The target is an SH3b domain-containing protein from Capnocytophaga.

Target sequence: MKKILLILFICCTLQCRAQHKELSISESDKDLLEFLYKNSNKVKEAPSYYFDELWNWDSDNATLKQKMKILFKNDKNLNQKLKELEEARISLYEYALEDVKDEYQEYHYVDGPRFSFLVDKGNLEVKKIILKILKDPKISKSDKERIEVYLKAYPLYYISDPDGYTNVREDKSASSKILGTVKSGEKIEVLDTTGNWWQVMTKDNEIGYIHKSRIKKR

Starting minibinder sequence: MSPEQKVGLKRLKALAREILLLIVAGEDIKPLIAQAYDVAIEYNLLFSHAAHLAGVDLAKEGLMTKKQAKKASRKAQRAFRYHRHKEEQKAS

Structure prediction before any mutation:
């Protein structure tokens, strides 16, 4: 559905600028749009129940929003219902994260639209989950290869230190125990950017803290 | 929605209802999840829609709280996605 909708969106934007204003509305799209329209207040109150519907609504492809405007253009409640769906979309992040954490706990693997949505948002809790799966000897090579693709969507960081290396610290302090070092120019996995001491993982799977002044984004 | 999809949704909602009751009872849902997957594929339906509708009905009937219905629906949807993942691996 999403890939098909993306292709249709690209084609429709070219045609809409050249010809006419209305998008084709399939029966499947109509059912989804009528459901969301009828239930917009419930969706706002419980976004996690309606994630699949909201994910389709939230996609970079804005065609569903345009289709809803066309389908309900004469309804006086249209703007209120669109507002409720946008508010639900904004709150979706927290509910998606909770679901992905539960999925990992239950299955030791993650997939699907909530996971990919959070990857697209650069969520670092999900990055940690990906890294745990890649290190888990119980996960098949095929599943690891599938999930490793998502890790590549995250920014690449490297160490830049005039000393030629930087210390990896046990805690968020220059006086805390040194766990190891990372050479300047080496890649580092950033796990948490709260404050001035970022949590990182080295190529040797050491987790510790490096001051953000020594970390550069590529 | 086609007449066939309306019949399918009724079947899928009935399966979702039983799945949510089993979740709250702490019972195994795998056989019913497999059946729900087959119905959803056959009729091109969203399991999330059926799980939501079932949860609303169960909460209105007093068989679980609104909070329980929300959690059960989310758990059912995770189980459905995992089943789909395993089924898609067989097809590839």
């Amino acid at each position: 559905m999403k890939k098909i909708l993306l292709i249709l969106f690209i084609c429709c934007t070219l045609q809409c600028r050249a010809q006419h204003k209305e998008l084709s509305i399939s029966e499947s799209d109509k059912d989804l749009l009528e459901f969301l329209y009828k239930n917009s207040n419930k969706v706002k109150e419980a976004p996690s129940y309606y994630f699949d519907e909201l994910w389709n609504w939230d996609s970079d492809n804005a065609t569903l929003k345009q289709k809803m405007k066309i389908l309900f253009k004469n309804d006086k409640n249209l703007n209120q219902k669109l507002k409720e769906l946008e508010e639900a979309r904004i709150s979706l992040y927290e509910y998606a994260l909770e679901d992905v954490k539960d999925e990992y706990q239950e299955y030791h693997y993650v997939d699907g639209p909530r996971f990919s949505f959070l990857v697209d948002k650069g969520n670092l809790e999900v990055k940690k989950i990906i890294l745990k799966i890649l290190k888990d000897p119980k996960i098949s090579k095929s599943d690891k290869e599938r999930i490793e693709v998502y890790l590549k969507a995250y920014p690449l960081y490297y160490i830049s230190d005039p000393d030629g290396y930087t210390n990896v610290r046990e805690d968020k302090s220059a006086s805390s125990k040194i766990l190891g070092t990372v050479k300047s120019g080496e890649k580092i996995e950033v796990l948490d950017t709260t404050g001035n001491w970022w949590q990182v993982m080295t190529k040797d799977n050491e987790i510790g803290y490096i001051h953000k002044s020594r970390i550069k984004k590529r | 929605m086609s007449p066939e999809q309306k019949v399918g949704l009724k079947r899928l909602k009935a399966l979702a209802r039983e799945i949510l009751l089993l979740i709250v009872a702490g019972e195994d849902i795998k056989p019913l999840i497999a059946q729900a997957y087959d119905v959803a594929i056959e009729y091109n339906l969203l399991f999330s829609h059926a799980a939501h509708l079932a949860g609303v009905d169960l909460a209105k009937e007093g068989l679980m709280t609104k909070k329980q219905a929300k959690k059960a629906s989310r758990k059912a949807q995770r189980a459905f996605r995992y089943h789909r993942h395993k089924e898609e691996q067989k097809a590839s």

All structures and outcomes here are computed rather than measured, with each change judged by how a structure prediction model rates the interface.

What does R81M do to the starting design, our first parent? Arg81, on the binder's fourth helix, forms salt bridges with target Asp99 and Glu103, but also sits near the like charge of target Arg114.

Prediction: The change is strongly deleterious, and the model cannot place the binder with confidence. Methionine is long but uncharged, which suggests that the salt bridges outweigh any repulsion from Arg114.

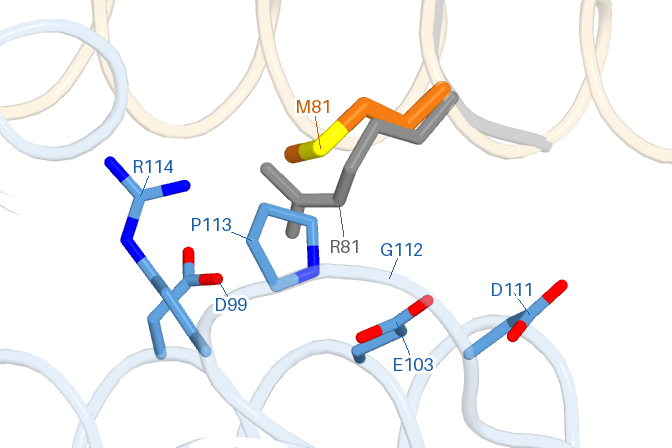
R81M laid onto the parent's pose, with the old side chain gray, the new one orange, and target residues including Asp99, Glu103 and Arg114 blue. In every panel, a dashed line is a polar contact in that particular model; a bond that most other predictions lack is treated as absent in the text.

What about K70Y with Y82L, both on helix 4? Binder Lys70 lies against target Tyr49 and makes a backbone hydrogen bond with it, while binder Tyr82 rests on target Tyr107.

Prediction: The calculation heavily disfavors the pair and finds no reliable binding mode. Leucine may be a poor substitute for a ring beside Tyr107, though either change could be responsible.

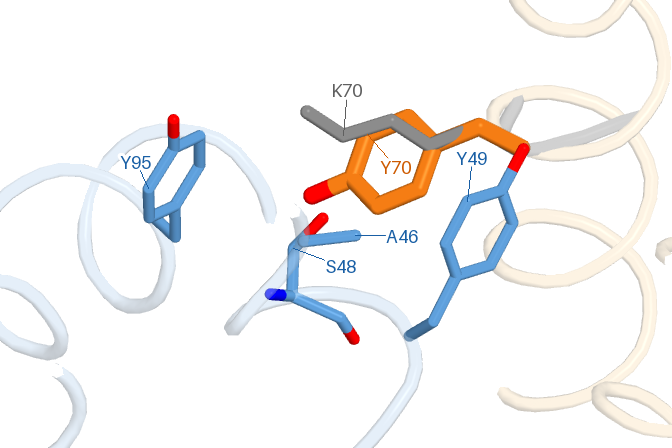
K70Y overlaid on the parent's pose, near target Tyr49 and Tyr95.

How do H49Y, K70Y, R78F and Q89R fare together? Binder His49, on helix 3, has no steady partner, and Lys70 meets target Tyr49. Binder Arg78 forms salt bridges with target Asp99, Asp102 and Glu106, and Gln89 hydrogen bonds to target Asp143.

Prediction: Modelled affinity falls sharply, and the binder's position becomes uncertain. A plausible contributor is the phenylalanine, which offers no charge to a cluster of carboxylates.

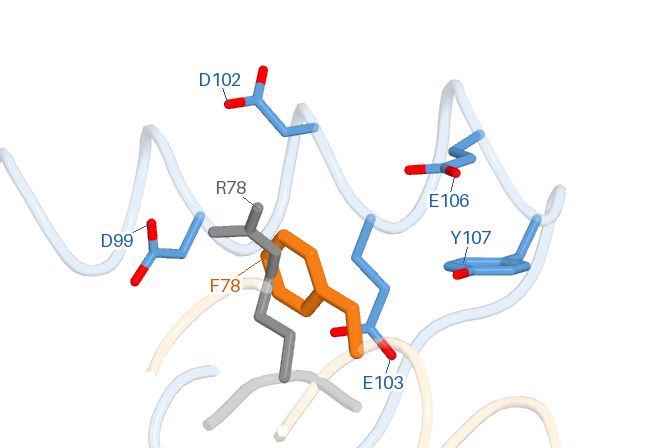
R78F beside target Asp99, Asp102, Glu103 and Glu106.

What happens with K70R and R81A? The binder's lysine contacts target Tyr49, and its arginine pairs with target Asp99 and Glu103.

Prediction: These changes are expected to destabilize the complex greatly, and no trustworthy arrangement emerges. Although K70R preserves a positive charge, R81A removes one that already appears important.

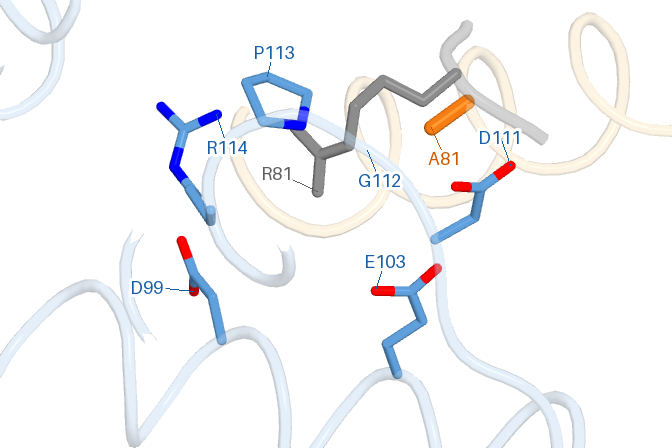
R81A with target Asp99, Glu103 and Arg114.

Where do A69Y, K70R, H85D and E88M lead? Binder Ala69 grazes target Tyr49, which Lys70 contacts more fully. Binder His85 rests on target Tyr109 and hydrogen bonds to Asp143 and Arg146, while binder Glu88 just reaches that arginine.

Prediction: The set is strongly disfavored, with no dependable docking. Aspartate at position 85 would remove a ring and could repel target Asp143, but its effect is not isolated.

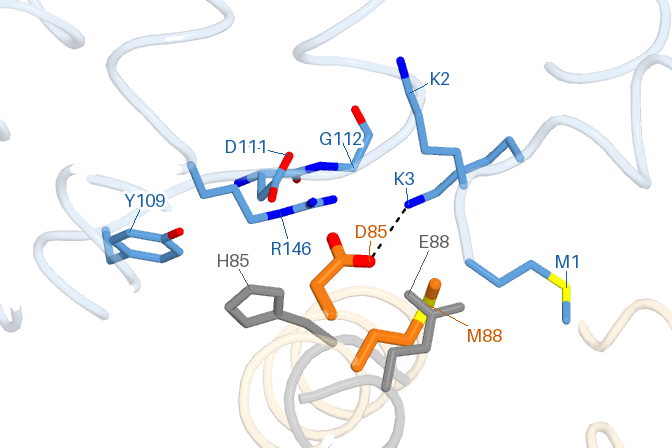
H85D and E88M with target residues including Tyr109, Asp111 and Arg146.

What comes of G8A, S48Y, H52Y and Y82H? Binder Gly8, on helix 1, makes no steady contact. On helix 3, Ser48 hydrogen bonds to target Asp52 and His52 lies against target Tyr50. On helix 4, Tyr82 meets target Tyr107.

Prediction: The combination is beneficial, and this design becomes the parent. The binder shifts, setting its Tyr52 against target Ala46 and Tyr49 and bringing its His49 and Leu53 onto that same target tyrosine. Binder Tyr48 makes only glancing contacts, and Ala8 has no steady ones. Binder His82 keeps the contact with target Tyr107, and Arg78 now also lies along target Glu106. Better enclosure of target Tyr49 may explain the gain, though no single change can take the credit.

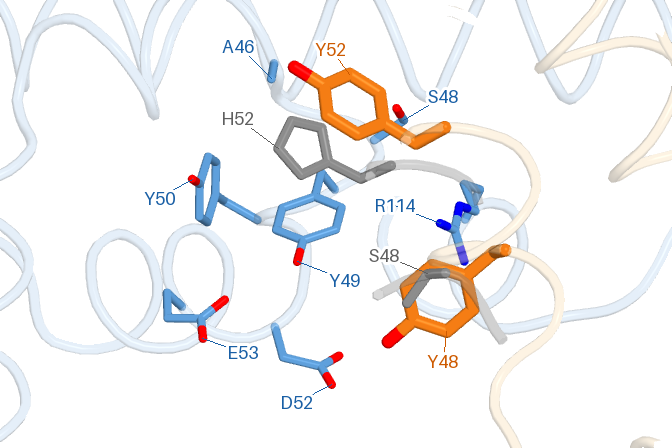
H52Y and S48Y near target Ala46, Tyr49, Tyr50 and Asp52.

How does this parent respond to Y48F, L53A, A79E and R81F? Binder Tyr48 skims the target around Tyr49 and Asp52, Leu53 presses on target Tyr49, Ala79 brushes target Tyr107, and Arg81 bridges to target Asp99 and Glu103.

Prediction: Computed affinity decreases steeply, leaving no credible pose. Likely costs include the lost salt bridges, a smaller side chain at position 53, and a new negative charge near an acidic target helix.

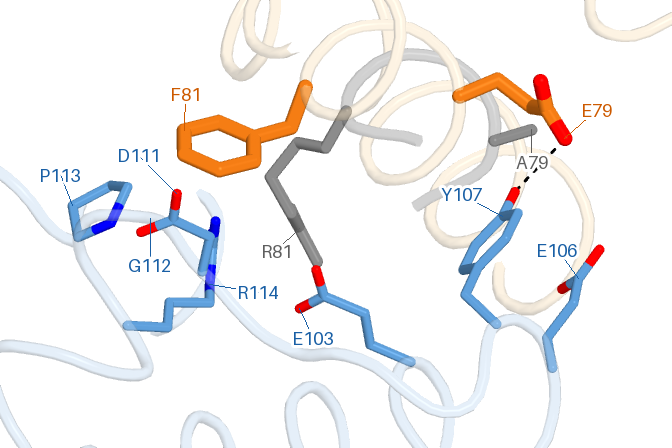
R81F and A79E with target Glu103, Glu106, Tyr107 and Arg114.

What if the changes are Y52V, Q77L, R78E and R81E? Binder Tyr52 covers target Ala46 and Tyr49, and Gln77 lightly touches target Ser48, Tyr95 and Arg114. Both binder arginines pair with the target's acidic stretch from Asp99 to Glu106.

Prediction: This design is highly disfavored, and the model settles on no clear placement. Reversing both charges probably turns attraction into repulsion, although the other changes may contribute.

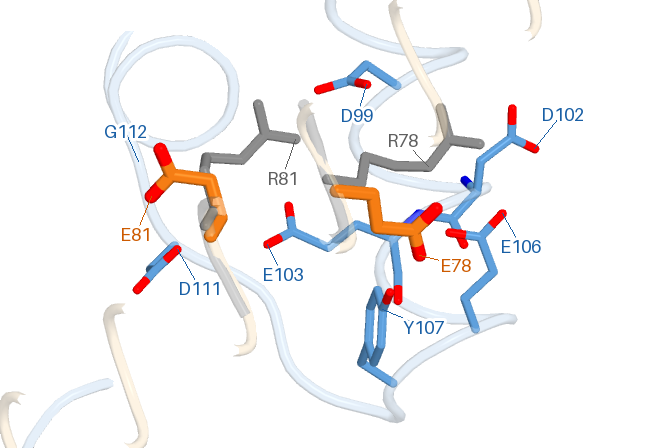
R78E and R81E superimposed on the parent's pose, with target Asp99, Asp102, Glu103 and Glu106.

What is the effect of R78T with H82V? Binder Arg78 stretches across the target's acidic helix, and His82 sits against target Tyr107.

Prediction: A large destabilization of the complex is expected, and its geometry is uncertain. These short, branched side chains presumably supply neither arginine's reach and charge nor histidine's flat face.

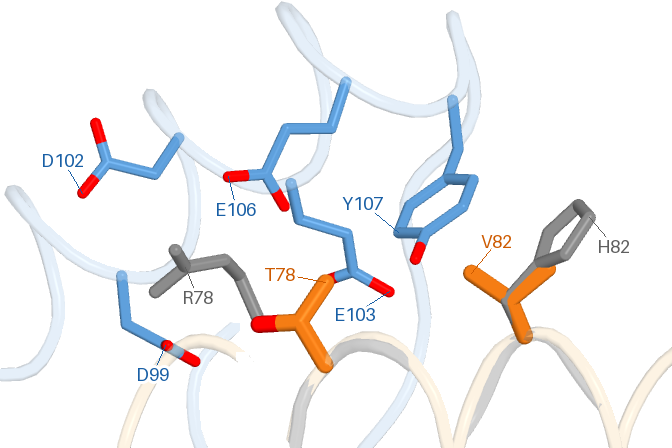
R78T and H82V laid onto the parent's pose, near target Asp99, Asp102, Glu106 and Tyr107.

What does H49K do alone? In the parent, binder His49 leans on target Tyr49.

Prediction: Modelled affinity increases, so the change is carried forward. Lys49 keeps the contact with target Tyr49, and binder Tyr48 now settles against that ring too. Lysine's flexible chain may leave its neighbor more room, and its charge may suit the target's nearby acidic residues.

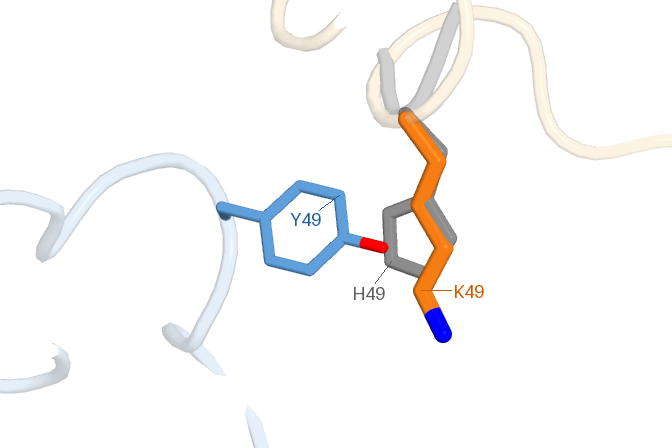
Binder H49K next to target Tyr49.

How about N44Q, Y52K, R74K and R81L? Binder Asn44 lies in a loop without steady target contact, and Tyr52 rests on target Ala46 and Tyr49. Binder Arg74 lies against target Tyr95 and pairs with Glu98, while Arg81 pairs with target Asp99 and Glu103.

Prediction: Together they are severely deleterious, and no convincing complex forms in the model. Removing a ring from helix 3 and a charge from helix 4 may weaken both contact patches at once.

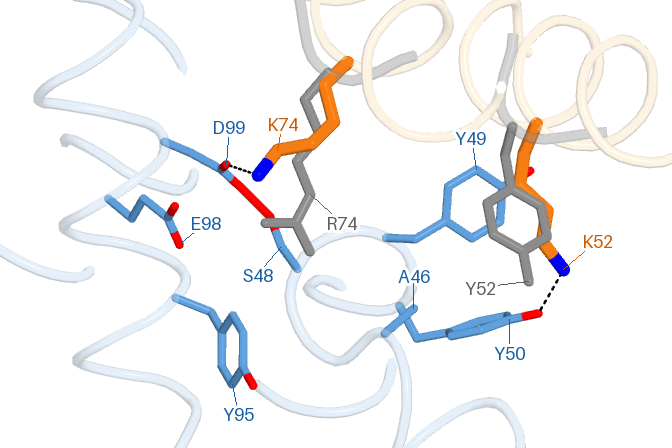
R74K and Y52K with target Ala46, Tyr49, Tyr95 and Glu98.

What follows from R74N and E88Q, both on helix 4? Binder Arg74 contacts target Tyr95 and forms a salt bridge with Glu98, whereas binder Glu88 only grazes target Arg146.

Prediction: The calculation favors the pair, making this the new parent. Asn74 lightly touches target Tyr95 and Asp99, and Gln88 brushes target Asp111 and Arg146. These contacts do not explain the gain, but the salt bridge to Glu98 appears dispensable.

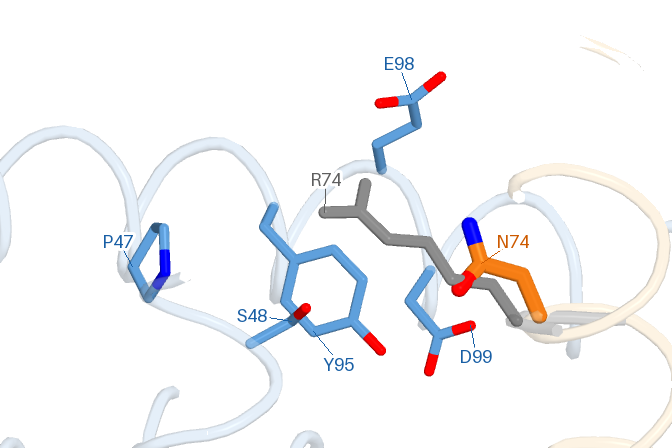
R74N near target Tyr95, Glu98 and Asp99.

What does the reversal K49H do in this setting? Binder Lys49 lies on target Tyr49 and, in the current parent, also forms a salt bridge with target Glu53.

Prediction: Computed affinity drops a long way, so lysine stays. Histidine still contacts target Tyr49 and even hydrogen bonds to its backbone, but the salt bridge is gone and binder Tyr48 no longer packs against the ring. The new hydrogen bond apparently cannot offset those losses.

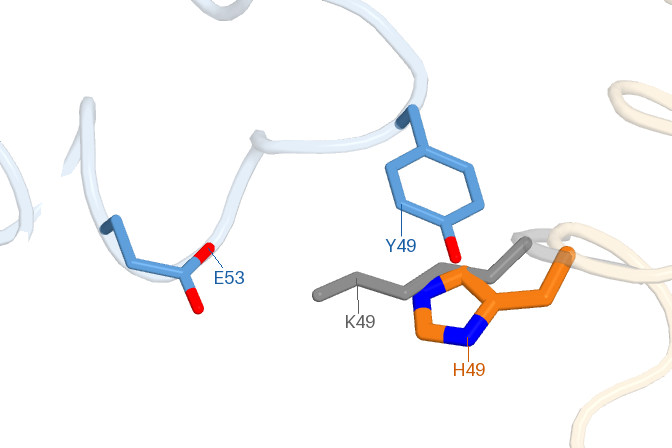
Binder K49H with target Tyr49 and Glu53.

How do K49Q, L53I, R78E and R84K play out? Binder Lys49 and Leu53 both contact target Tyr49, with the lysine also reaching target Glu53. Binder Arg78 engages the target's acidic helix, and Arg84 just touches target Gly112.

Prediction: The design is strongly disfavored and lacks a well-defined pose. Glutamate at position 78, facing other carboxylates, is a natural suspect, as is the loss of charge at position 49.

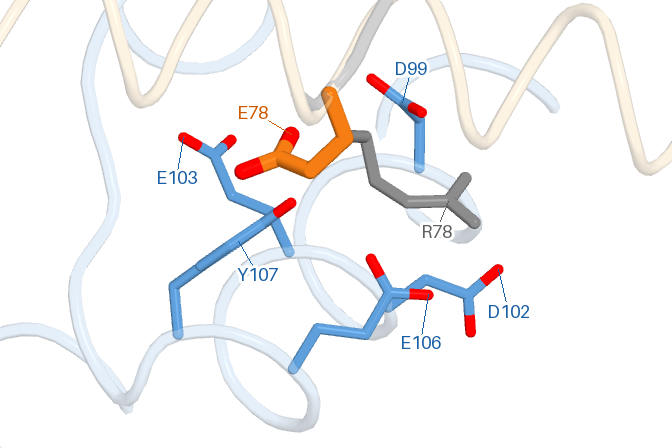
R78E overlaid on the parent's pose, beside target Asp99, Asp102 and Glu106.

And K49Y with A79Q? Binder Lys49 engages target Tyr49 and Glu53, while Ala79 has marginal contact with target Tyr107.

Prediction: The pair is expected to be very destabilizing, and the binder cannot be positioned reliably. Like histidine and glutamine, tyrosine lacks lysine's dependable positive charge, which may matter here. The larger side chain at position 79 could also interfere.

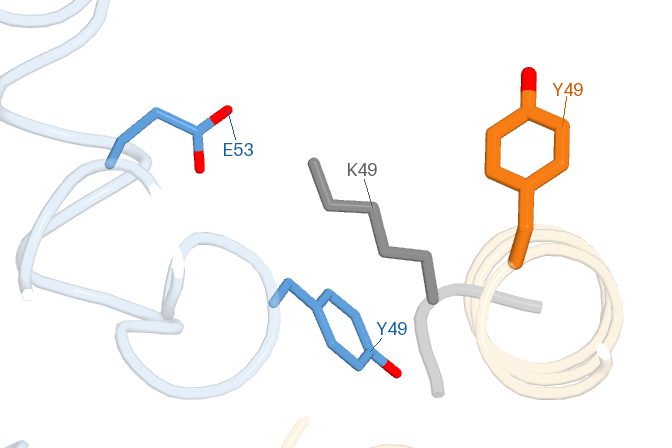
Binder K49Y alongside target Tyr49 and Glu53.

What results from L53N and R81S? Binder Leu53 offers target Tyr49 a nonpolar surface, and Arg81 pairs with target Asp99 and Glu103.

Prediction: There is a large decrease in modelled affinity. Asn53 scarcely reaches the tyrosine, and Ser81 has no steady partner. Lost packing and lost salt bridges could both contribute.

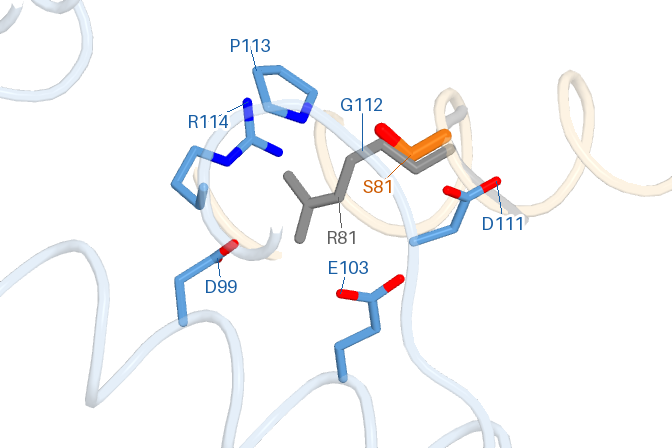
R81S near target Asp99, Glu103 and Arg114.

What does R81L do by itself? The parent's Arg81 still forms salt bridges with target Asp99 and Glu103, close to target Arg114.

Prediction: The change is strongly deleterious and is not kept. Leu81 rests on target Gly112, binder Lys70 gains contact with target Tyr95, and binder Arg84 pairs with target Asp111. These additions seem unable to replace the arginine's salt bridges, consistent with every other substitution tried here.

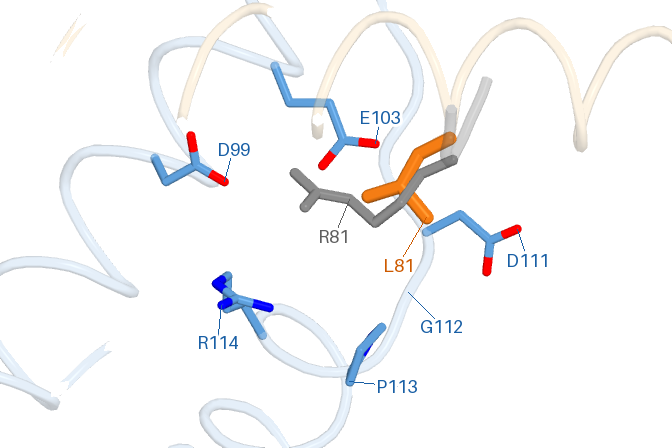
R81L with target Asp99, Glu103, Asp111 and Gly112.

The best design overall carries G8A, S48Y, H49K, H52Y, R74N, Y82H and E88Q. The calculation favors it over the start by a wide margin and models its interface with confidence.

Final sequence: MSPEQKVALKRLKALAREILLLIVAGEDIKPLIAQAYDVAIEYNLLFYKAAYLAGVDLAKEGLMTKKQAKKASNKAQRAFRHHRHKEQQKAS

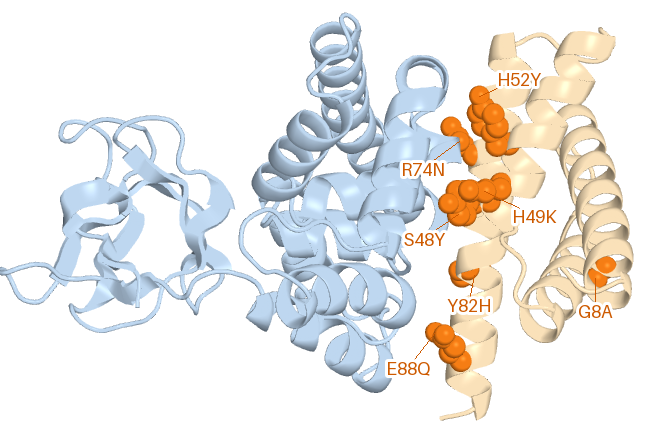
The whole final complex, with the target pale blue, the binder pale orange, and side chains that differ from the start as orange spheres.

For this target, the predictions favor long, positive side chains on binder helix 4: Arg78 facing target Asp99, Asp102 and Glu106, and Arg81 facing target Asp99 and Glu103. Single changes support Arg81, while Arg78 is only ever replaced alongside other residues. Farther along, the favored design sets histidine rings at positions 82 and 85 against target Tyr107 and Tyr109, with binder His85 and Gln89 hydrogen bonding to target Asp143.

On helix 3, the predictions favor surrounding target Tyr49 with the aromatic and aliphatic surfaces of binder Tyr48, Lys49, Tyr52 and Leu53. Tyr48 adds a hydrogen bond to target Asp52, and Lys49, preferred over histidine in both direct comparisons, adds a salt bridge to target Glu53. The designs to avoid, by these calculations, neutralize or reverse the charges at binder positions 78 and 81, give up Lys49 or, on the less direct evidence of combined changes, trim the side chains that cover the target's tyrosines.